The target is acyl-homoserine-lactone synthase.

Target sequence: MEILKNYDRELHPELFEQMFRGRASVFHERLNWPVTVCDGLEIDYYDRELEPAYILDVDERGTVRGSLRLLPTTAETMITREFLDFFDEPVDIIDPLMWECTKFCVHDGDAGTSVRLLLGLHDLCTSCGIERIIGLYELQMERVYARLGWTPERFAKAKPGFGNLAVGIWTVDEESHRRLLRSLARRCST

Starting minibinder: MYTKAQFYKIQALYQEAIDMAIHYFLDAPGSKEFKYYLEQVDIFRGLYKAAKADLRERYGNKEFPF

Here is the predicted structure of the unmutated complex.
């Protein structure tokens, strides 16, 4: 499990390239999201202009299996910059205790990758004092998060005509940590 | 009693402490610097929560929902 800051790109160019190619594969090719891809890389405004943190699931050969991106809510986030008008609720939360998770994706089909990514996120938050994660997601993902062991509380649902989107808030606590550990153990033992 | 200006200053300092804690968590998790910034996070958490609670009482939950 690798946790990197945007300023680590020059030290880990091969990890970042794999992540950006994996994001292009998942979000552009498979999900047909309106993202910008250049030379096979999905890199956006937040990657170029801000200082995100990234969590990568990397195998022993250095292959990135999946990733997620974190942005502090005290700076620009995807929710506040691109999706604010999708919701009637005040989804523009600014709180150092809350960070936005985006670009959560698995592009190398490992059953444990999603749980390892969420455990890495949970451990980072616990170690550094972050209390909650906020995220924008398609509604069908709520069943996925429940199976993984860390379920958001739905804060808002998009207005009619804006798609089946929600904003959810994940709480960093011992119960969610235990559920994630049990989920990982099940996947390793079967 | 806190002003809005004091609240936003506390918020910025708290965010900075978290950013530095993450930096040293990644680069030097056993260091004195990591311990120092974790202690700063705890201090600013207390100040932030106190300032936010005070402003919520005076300006309401719509402006300060969390």
């Amino acid at each position: 499990m690798e946790i990197l800051k945007n300023y680590d790109r020059e030290l880990h160019p091969e990890l970042f390239e794999q992540m950006f190619r994996g994001r292009a594969s998942v979000f552009h090719e498979r999900l047909n999201w309106p993202v910008t891809v250049c030379d096979g890389l999905e890199i956006d405004y937040y990657d170029r202009e801000l200082e995100p943190a990234y969590i990568l699931d990397v195998d022993e050969r250095g292959t990135v299996r999946g990733s997620l991106r974190l942005l502090p809510t005290t700076a620009e986030t995807m929710i506040t910059r691109e999706f604010l008008d999708f919701f009637d609720e005040p989804v523009d939360i600014i709180d150092p205790l809350m960070w936005e998770c985006t670009k959560f994706c698995v592009h190398d089909g490992d059953a444990g990758t999603s749980v390892r990514l969420l455990l890495g996120l949970h451990d980072l938050c616990t170690s550094c004092g972050i209390e909650r994660i906020i995220g924008l997601y398609e509604l069908q993902m709520e069943r996925v998060y429940a199976r993984l062991g860390w379920t958001p509380e739905r804060f808002a649902k998009a207005k009619p005509g804006f798609g089946n989107l929600a904003v959810g808030i994940w709480t960093v606590d011992e119960e969610s940590h235990r559920r994630l550990l049990r989920s990982l153990a099940r996947r390793c033992s079967t | 009693m806190y002003t809005k200006a004091q609240f936003y200053k506390i918020q910025a300092l708290y965010q900075e402490a978290i950013d530095m804690a993450i930096h040293y968590f990644l680069d030097a998790p056993g260091s004195k610097e990591f311990k120092y910034y974790l202690e700063q996070v705890d201090i600013f958490r207390g100040l932030y929560k106190a300032a936010k609670a005070d402003l919520r009482e005076r300006y309401g939950n719509k402006e300060f929902p969390f």

Every structure and binding outcome described here is a computer prediction, not a measurement.

## Step 1: I22W

The binder swap I22W comes out far behind the starting design in the prediction. I22, on helix 1, nestles against the target's W99, L124 and C128, whereas the tryptophan variant cannot be placed reliably. The large indole ring probably overfills this hydrophobic patch. The start remains the parent, the design on which the next swap is made.

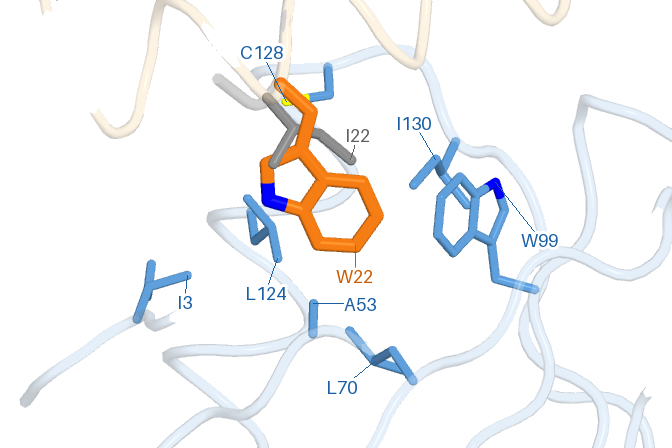
I22W near target W99, L124 and C128, with the old side chain gray, the new one orange and target residues blue. Only one of the repeated predictions is pictured each time, with dashes for its possible hydrogen bonds; some don't hold up in repeat predictions, and the text doesn't count them.

## Step 2: L38T/V41S

With L38T/V41S, the modelled interface deteriorates. Both helix 2 residues only graze the target, L38 at S127 and C128, and V41 at C128 and G129. Their smaller, polar replacements reach even less of that stretch. Light hydrophobic cover may matter here, though the two swaps cannot be judged separately.

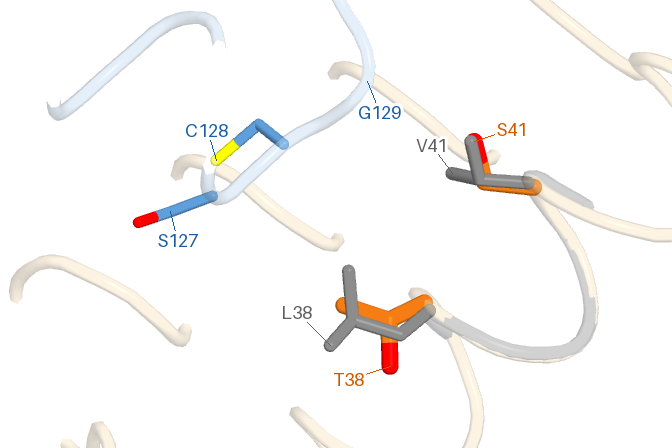
L38T/V41S beside target S127, C128 and G129.

## Step 3: Q15E/D19E

Q15E/D19E, on helix 1, is expected to give a weaker binder than the parent. E19 gains a salt bridge to target K5 and rests against W99. However, E15 loses the glutamine's hydrogen bond to target T74 and its contact with P96. Those losses may outweigh the new charge pair.

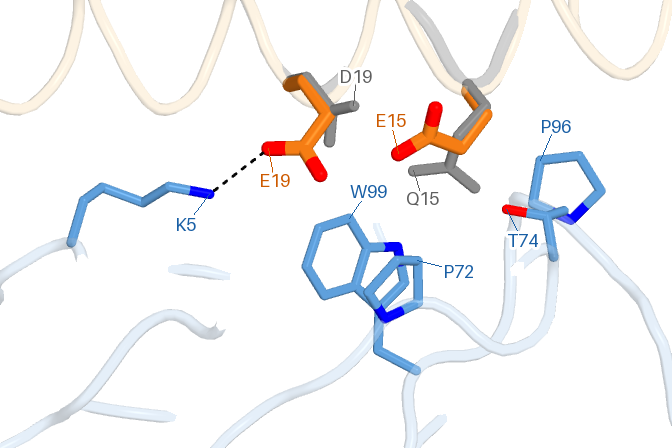
Q15E/D19E with target K5, T74, P96 and W99.

## Step 4: R45A

R45A falls behind the parent in the prediction. From helix 2, R45 donates a hydrogen bond to the backbone of target G129 and forms a salt bridge with E131. Alanine's methyl group can do neither, which may be why the variant has no dependable position on the target.

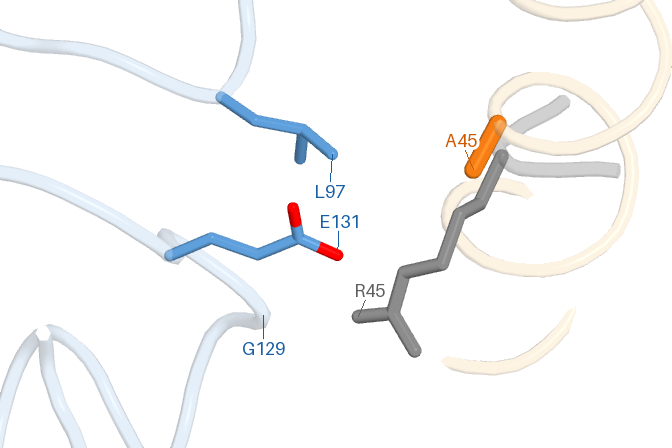
R45A opposite target L97, G129 and E131.

## Step 5: D27N/F66N

The modelled interface improves greatly with D27N/F66N. On helix 1, D27 has no consistent partner, while N27 brushes target Y7. At the binder's tail, F66 lies against target I93 and F155, while N66 just reaches R132. These faint new contacts do not explain so large a gain, and neither swap can be credited alone. Both carry forward into the new parent.

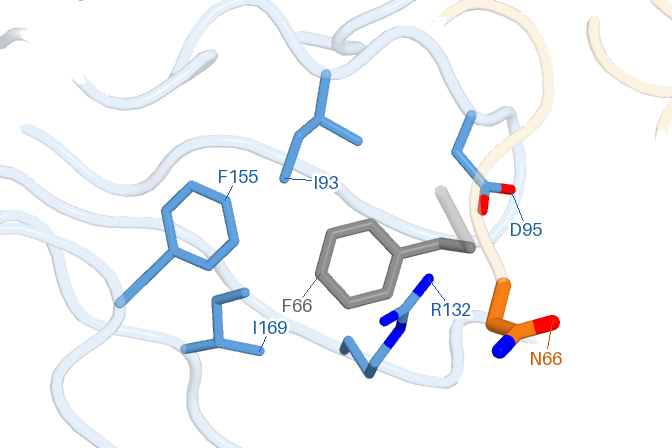
F66N among target I93, R132 and F155.

## Step 6: Y48V

Y48V is expected to make a much weaker binder. The tyrosine on helix 2 spreads across the target's D95, P96 and L97, and with valine the binder's placement becomes uncertain. A short, branched side chain likely cannot span this loop as an aromatic ring does.

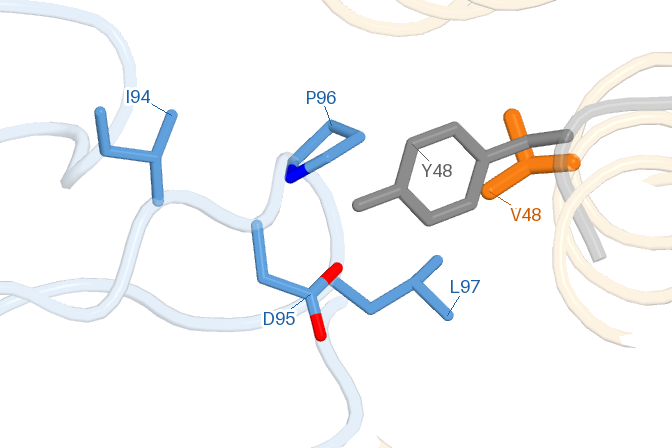
Y48V at the target loop containing D95, P96 and L97.

## Step 7: Q11R/F34Y

Q11R/F34Y comes out ahead in the prediction. On helix 1, R11 keeps the glutamine's contact with target P96 and extends to I94. On helix 2, F34 only skims target S127, but the hydroxyl of Y34 hydrogen-bonds to that residue's backbone. Binder L38 also settles against target C128. Either swap could be responsible, and the parent takes on both.

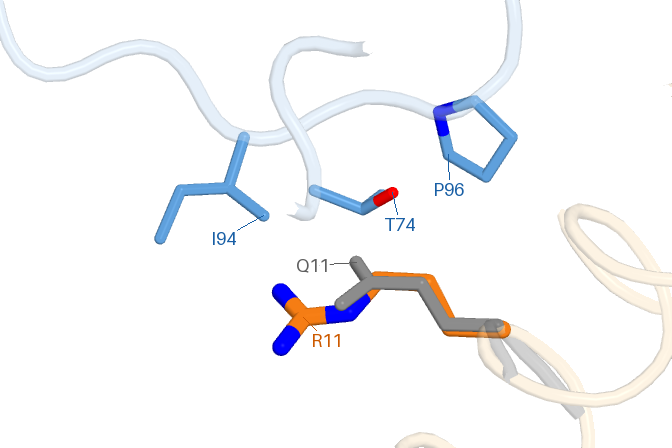
Q11R near target T74, I94 and P96.

## Step 8: R11E/V41I

After R11E/V41I, the modelled interface deteriorates. E11 stays on target P96 but trades I94 for T74, while I41, like the valine, hardly meets the target. Elsewhere, binder Q15 loses its packing against target P96, as does binder Y48 against target D95. A hydrogen bond that the parent's N27 makes to target Y7 also goes. One possibility is that glutamate is unwelcome near a loop carrying the acidic D95.

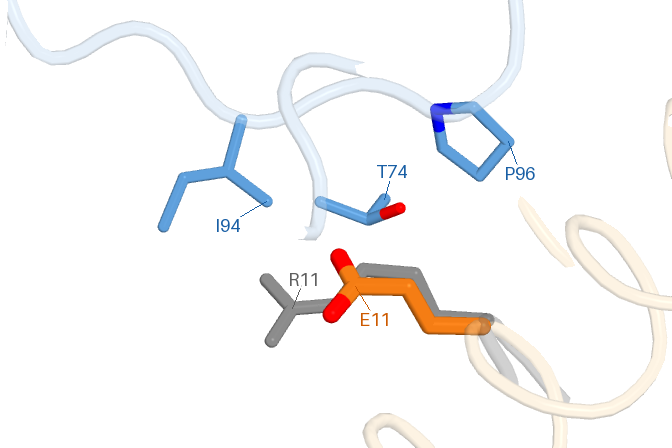
R11E alongside target T74, I94 and P96.

## Step 9: L38Q/R45E

The prediction puts L38Q/R45E far behind the parent. R45 lies on target L97 and pairs with E131, whereas E45 sets a negative charge beside that same glutamate. Q38 gives up the leucine's packing against target C128, and the bond from binder N27 to target Y7 is lost. Charge repulsion is a likely contributor, although L38Q may share the cost.

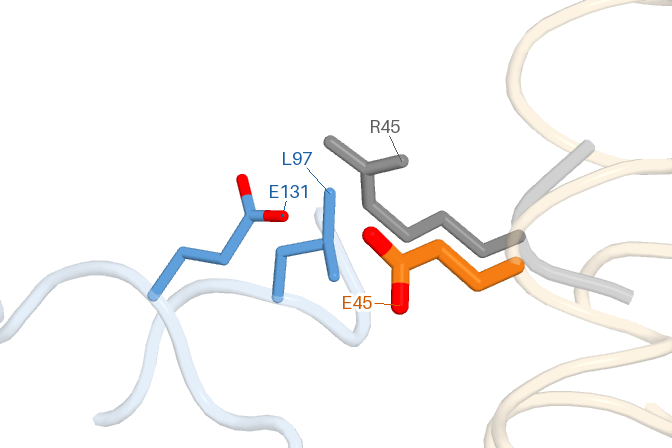
R45E facing target L97 and E131.

## Step 10: R45Y/Y48L

A much weaker binder is expected from R45Y/Y48L. The swaps remove both the charge that pairs with target E131 and the ring that covers target D95 and P96. No trustworthy arrangement of the complex emerges. As in steps 4 and 6, the result suggests that these helix 2 positions suit their original side chains.

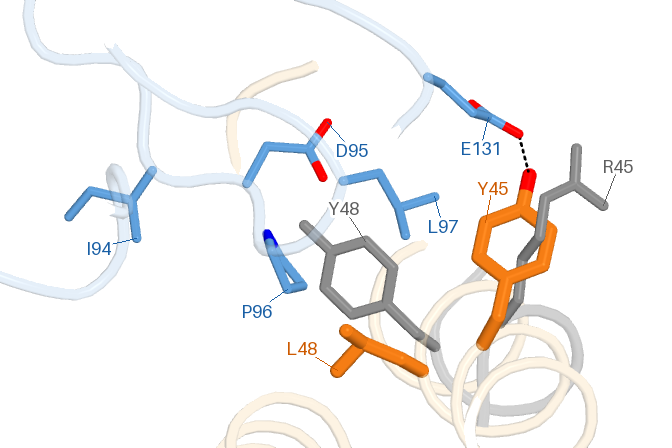
R45Y/Y48L with target D95, P96, L97 and E131.

## Step 11: R11M/F25L

With R11M/F25L, the modelled interface deteriorates sharply. M11 finds no steady partner where R11 meets target I94 and P96. Further along helix 1, F25 covers target L124, S127 and C128, but L25 retains only C128. Binder K52 also loses its salt bridge to target D95, though binder R45 gains a hydrogen bond to the backbone of target G129. Reduced packing at either swapped site could account for the drop.

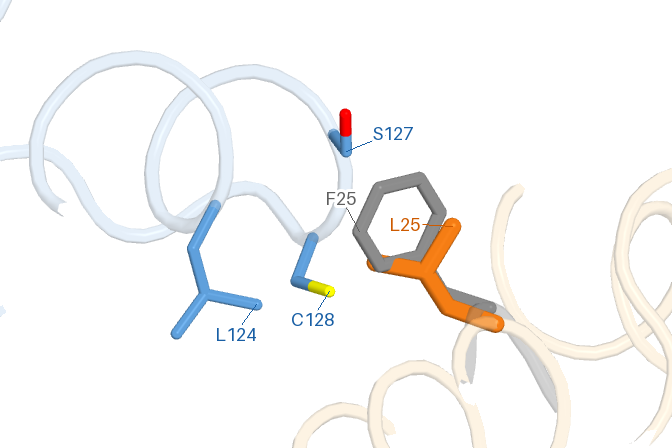
F25L against target L124, S127 and C128.

## Step 12: I22V/L26M

I22V/L26M comes out behind in the prediction. The shorter V22 keeps target C128 and picks up L124, but leaves W99. M26, also on helix 1, reaches beyond target I3 to L4 and K5. Binder A21 and F25 gain packing, while N27 loses its bond to target Y7 and binder L38 eases off target C128. The added contacts may reflect a shifted fit rather than a closer one.

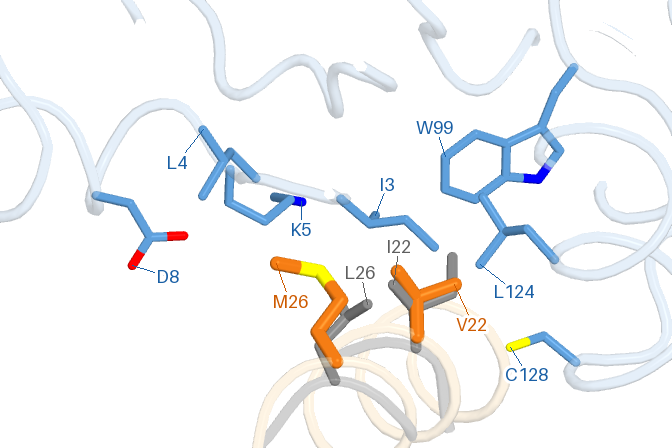
I22V/L26M near target I3, L4, K5, W99, L124 and C128.

## Step 13: I18F/K52R

I18F/K52R is expected to be a far weaker binder. I18, on helix 1, fits among target P96, W99 and I130, and binder K52, on helix 2, pairs with target D95. The variant's placement is too uncertain to read new contacts. Since arginine preserves the charge, crowding by phenylalanine seems the likelier cause, but neither swap is tested alone.

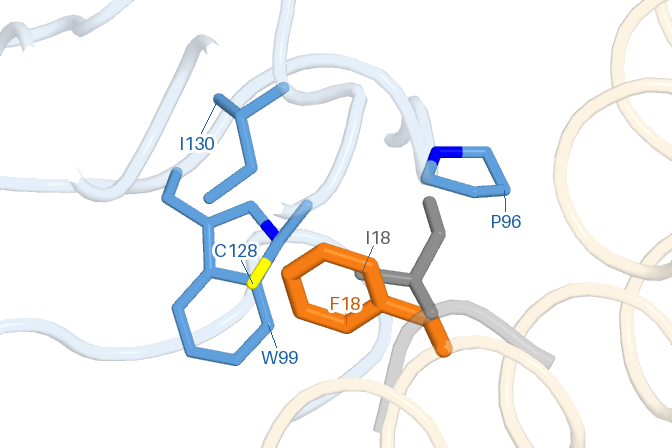
I18F amid target P96, W99, C128 and I130.

## Step 14: L26F

L26F lands far behind the parent in the prediction. The ring keeps the leucine's contact with target I3 and adds L4, and binder A21, I22 and F25 all gain packing. Yet the hydrogen bond from binder N27 to target Y7 disappears, as it does in step 12. A longer or bulkier residue at position 26 may nudge this end of the helix out of place.

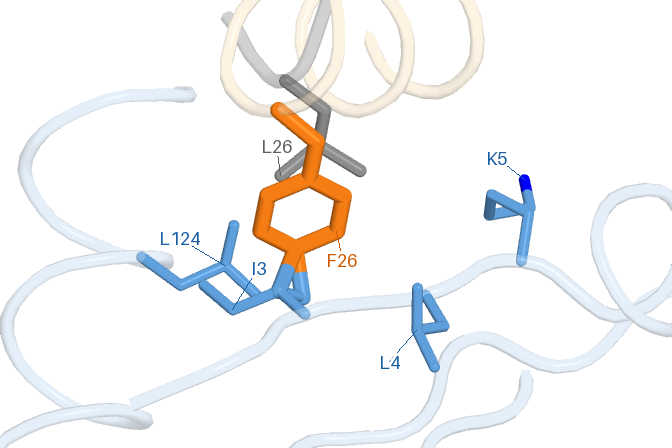
L26F beside target I3, L4, K5 and L124.

## Step 15: Y14L

With Y14L, the modelled interface improves. Leucine on helix 1 touches the same target residues as tyrosine, P96 and L97, and binder R45 gains a hydrogen bond to the backbone of target G129. The smaller side chain may let helix 2 seat itself more closely. Y14L joins the parent.

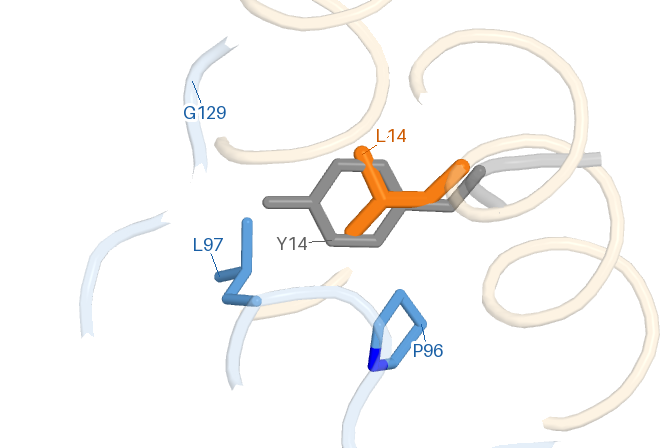
Y14L near target P96, L97 and G129.

## Step 16: F25Y

F25Y comes out about level with the parent in the prediction. Both rings lie across target L124, S127 and C128, so the added hydroxyl appears to be tolerated without contributing much. The parent keeps F25.

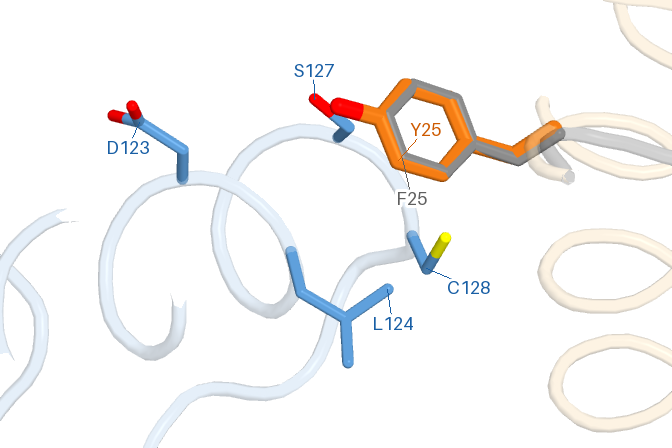
F25Y with target D123, L124, S127 and C128.

## Step 17: I22L

I22L leaves expected binding essentially unchanged. Leucine holds the isoleucine's contacts with target W99 and C128 and also meets L124. Set beside the tryptophan and valine variants, this suggests that size matters more here than branching. I22 stays.

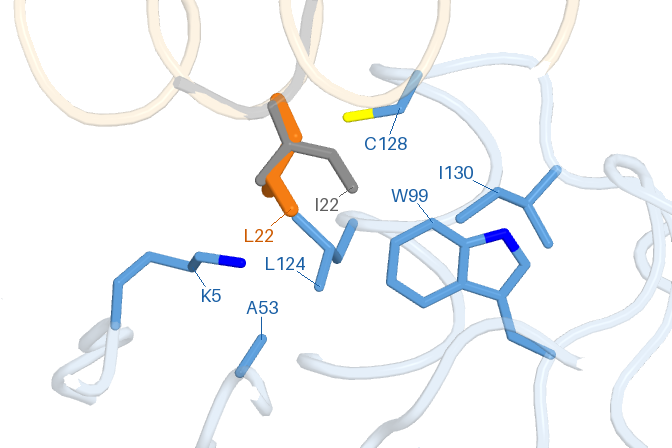
I22L among target W99, L124, C128 and I130.

## The best design

The best design in the series carries Q11R/Y14L/D27N/F34Y/F66N and is expected to be a much stronger binder than the start, with a confidently modelled interface.

Final sequence: MYTKAQFYKIRALLQEAIDMAIHYFLNAPGSKEYKYYLEQVDIFRGLYKAAKADLRERYGNKEFPN

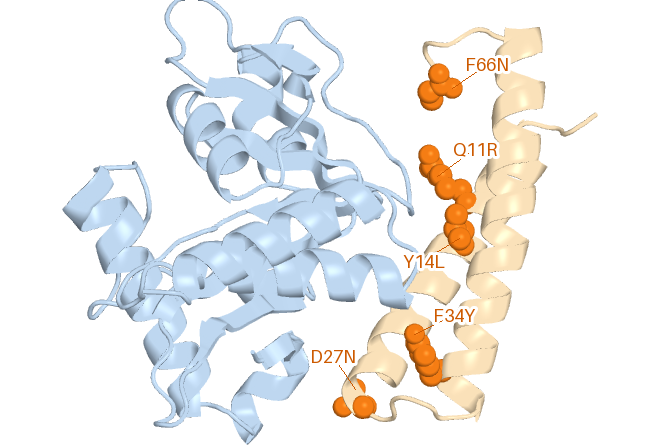
The whole final complex, with the target pale blue, the binder pale orange and side chains that differ from the start as orange spheres.

## What this target wants

The predictions favor a hydrophobic face on binder helix 1 with carefully sized side chains. Medium aliphatic residues suit positions 14, 18 and 22, which together cover target P96, L97, W99, C128 and I130. Binder position 25 takes phenylalanine or tyrosine against target L124, S127 and C128, and position 26 prefers leucine against target I3.

On helix 2, the predictions favor tyrosine at 48 across the target's D95 to L97 loop, with positive charges nearby: binder R45 and K49 pair with target E131, and binder K52 with target D95. Around this core, binder Q15 hydrogen-bonds to target T74, binder H23 and N27 to target Y7, and binder Y34 to the backbone of target S127. The binder's R11, N27, Y34 and N66 are favored too, though each enters as half of a pair.

The changes to avoid, as modelled, are large rings at binder positions 22 and 26, and probably 18, and the loss of R45 or Y48. Paired swaps also caution against acidic residues at 11, 15 or 45, polar residues at 38 and 41, and removing the ring at 25.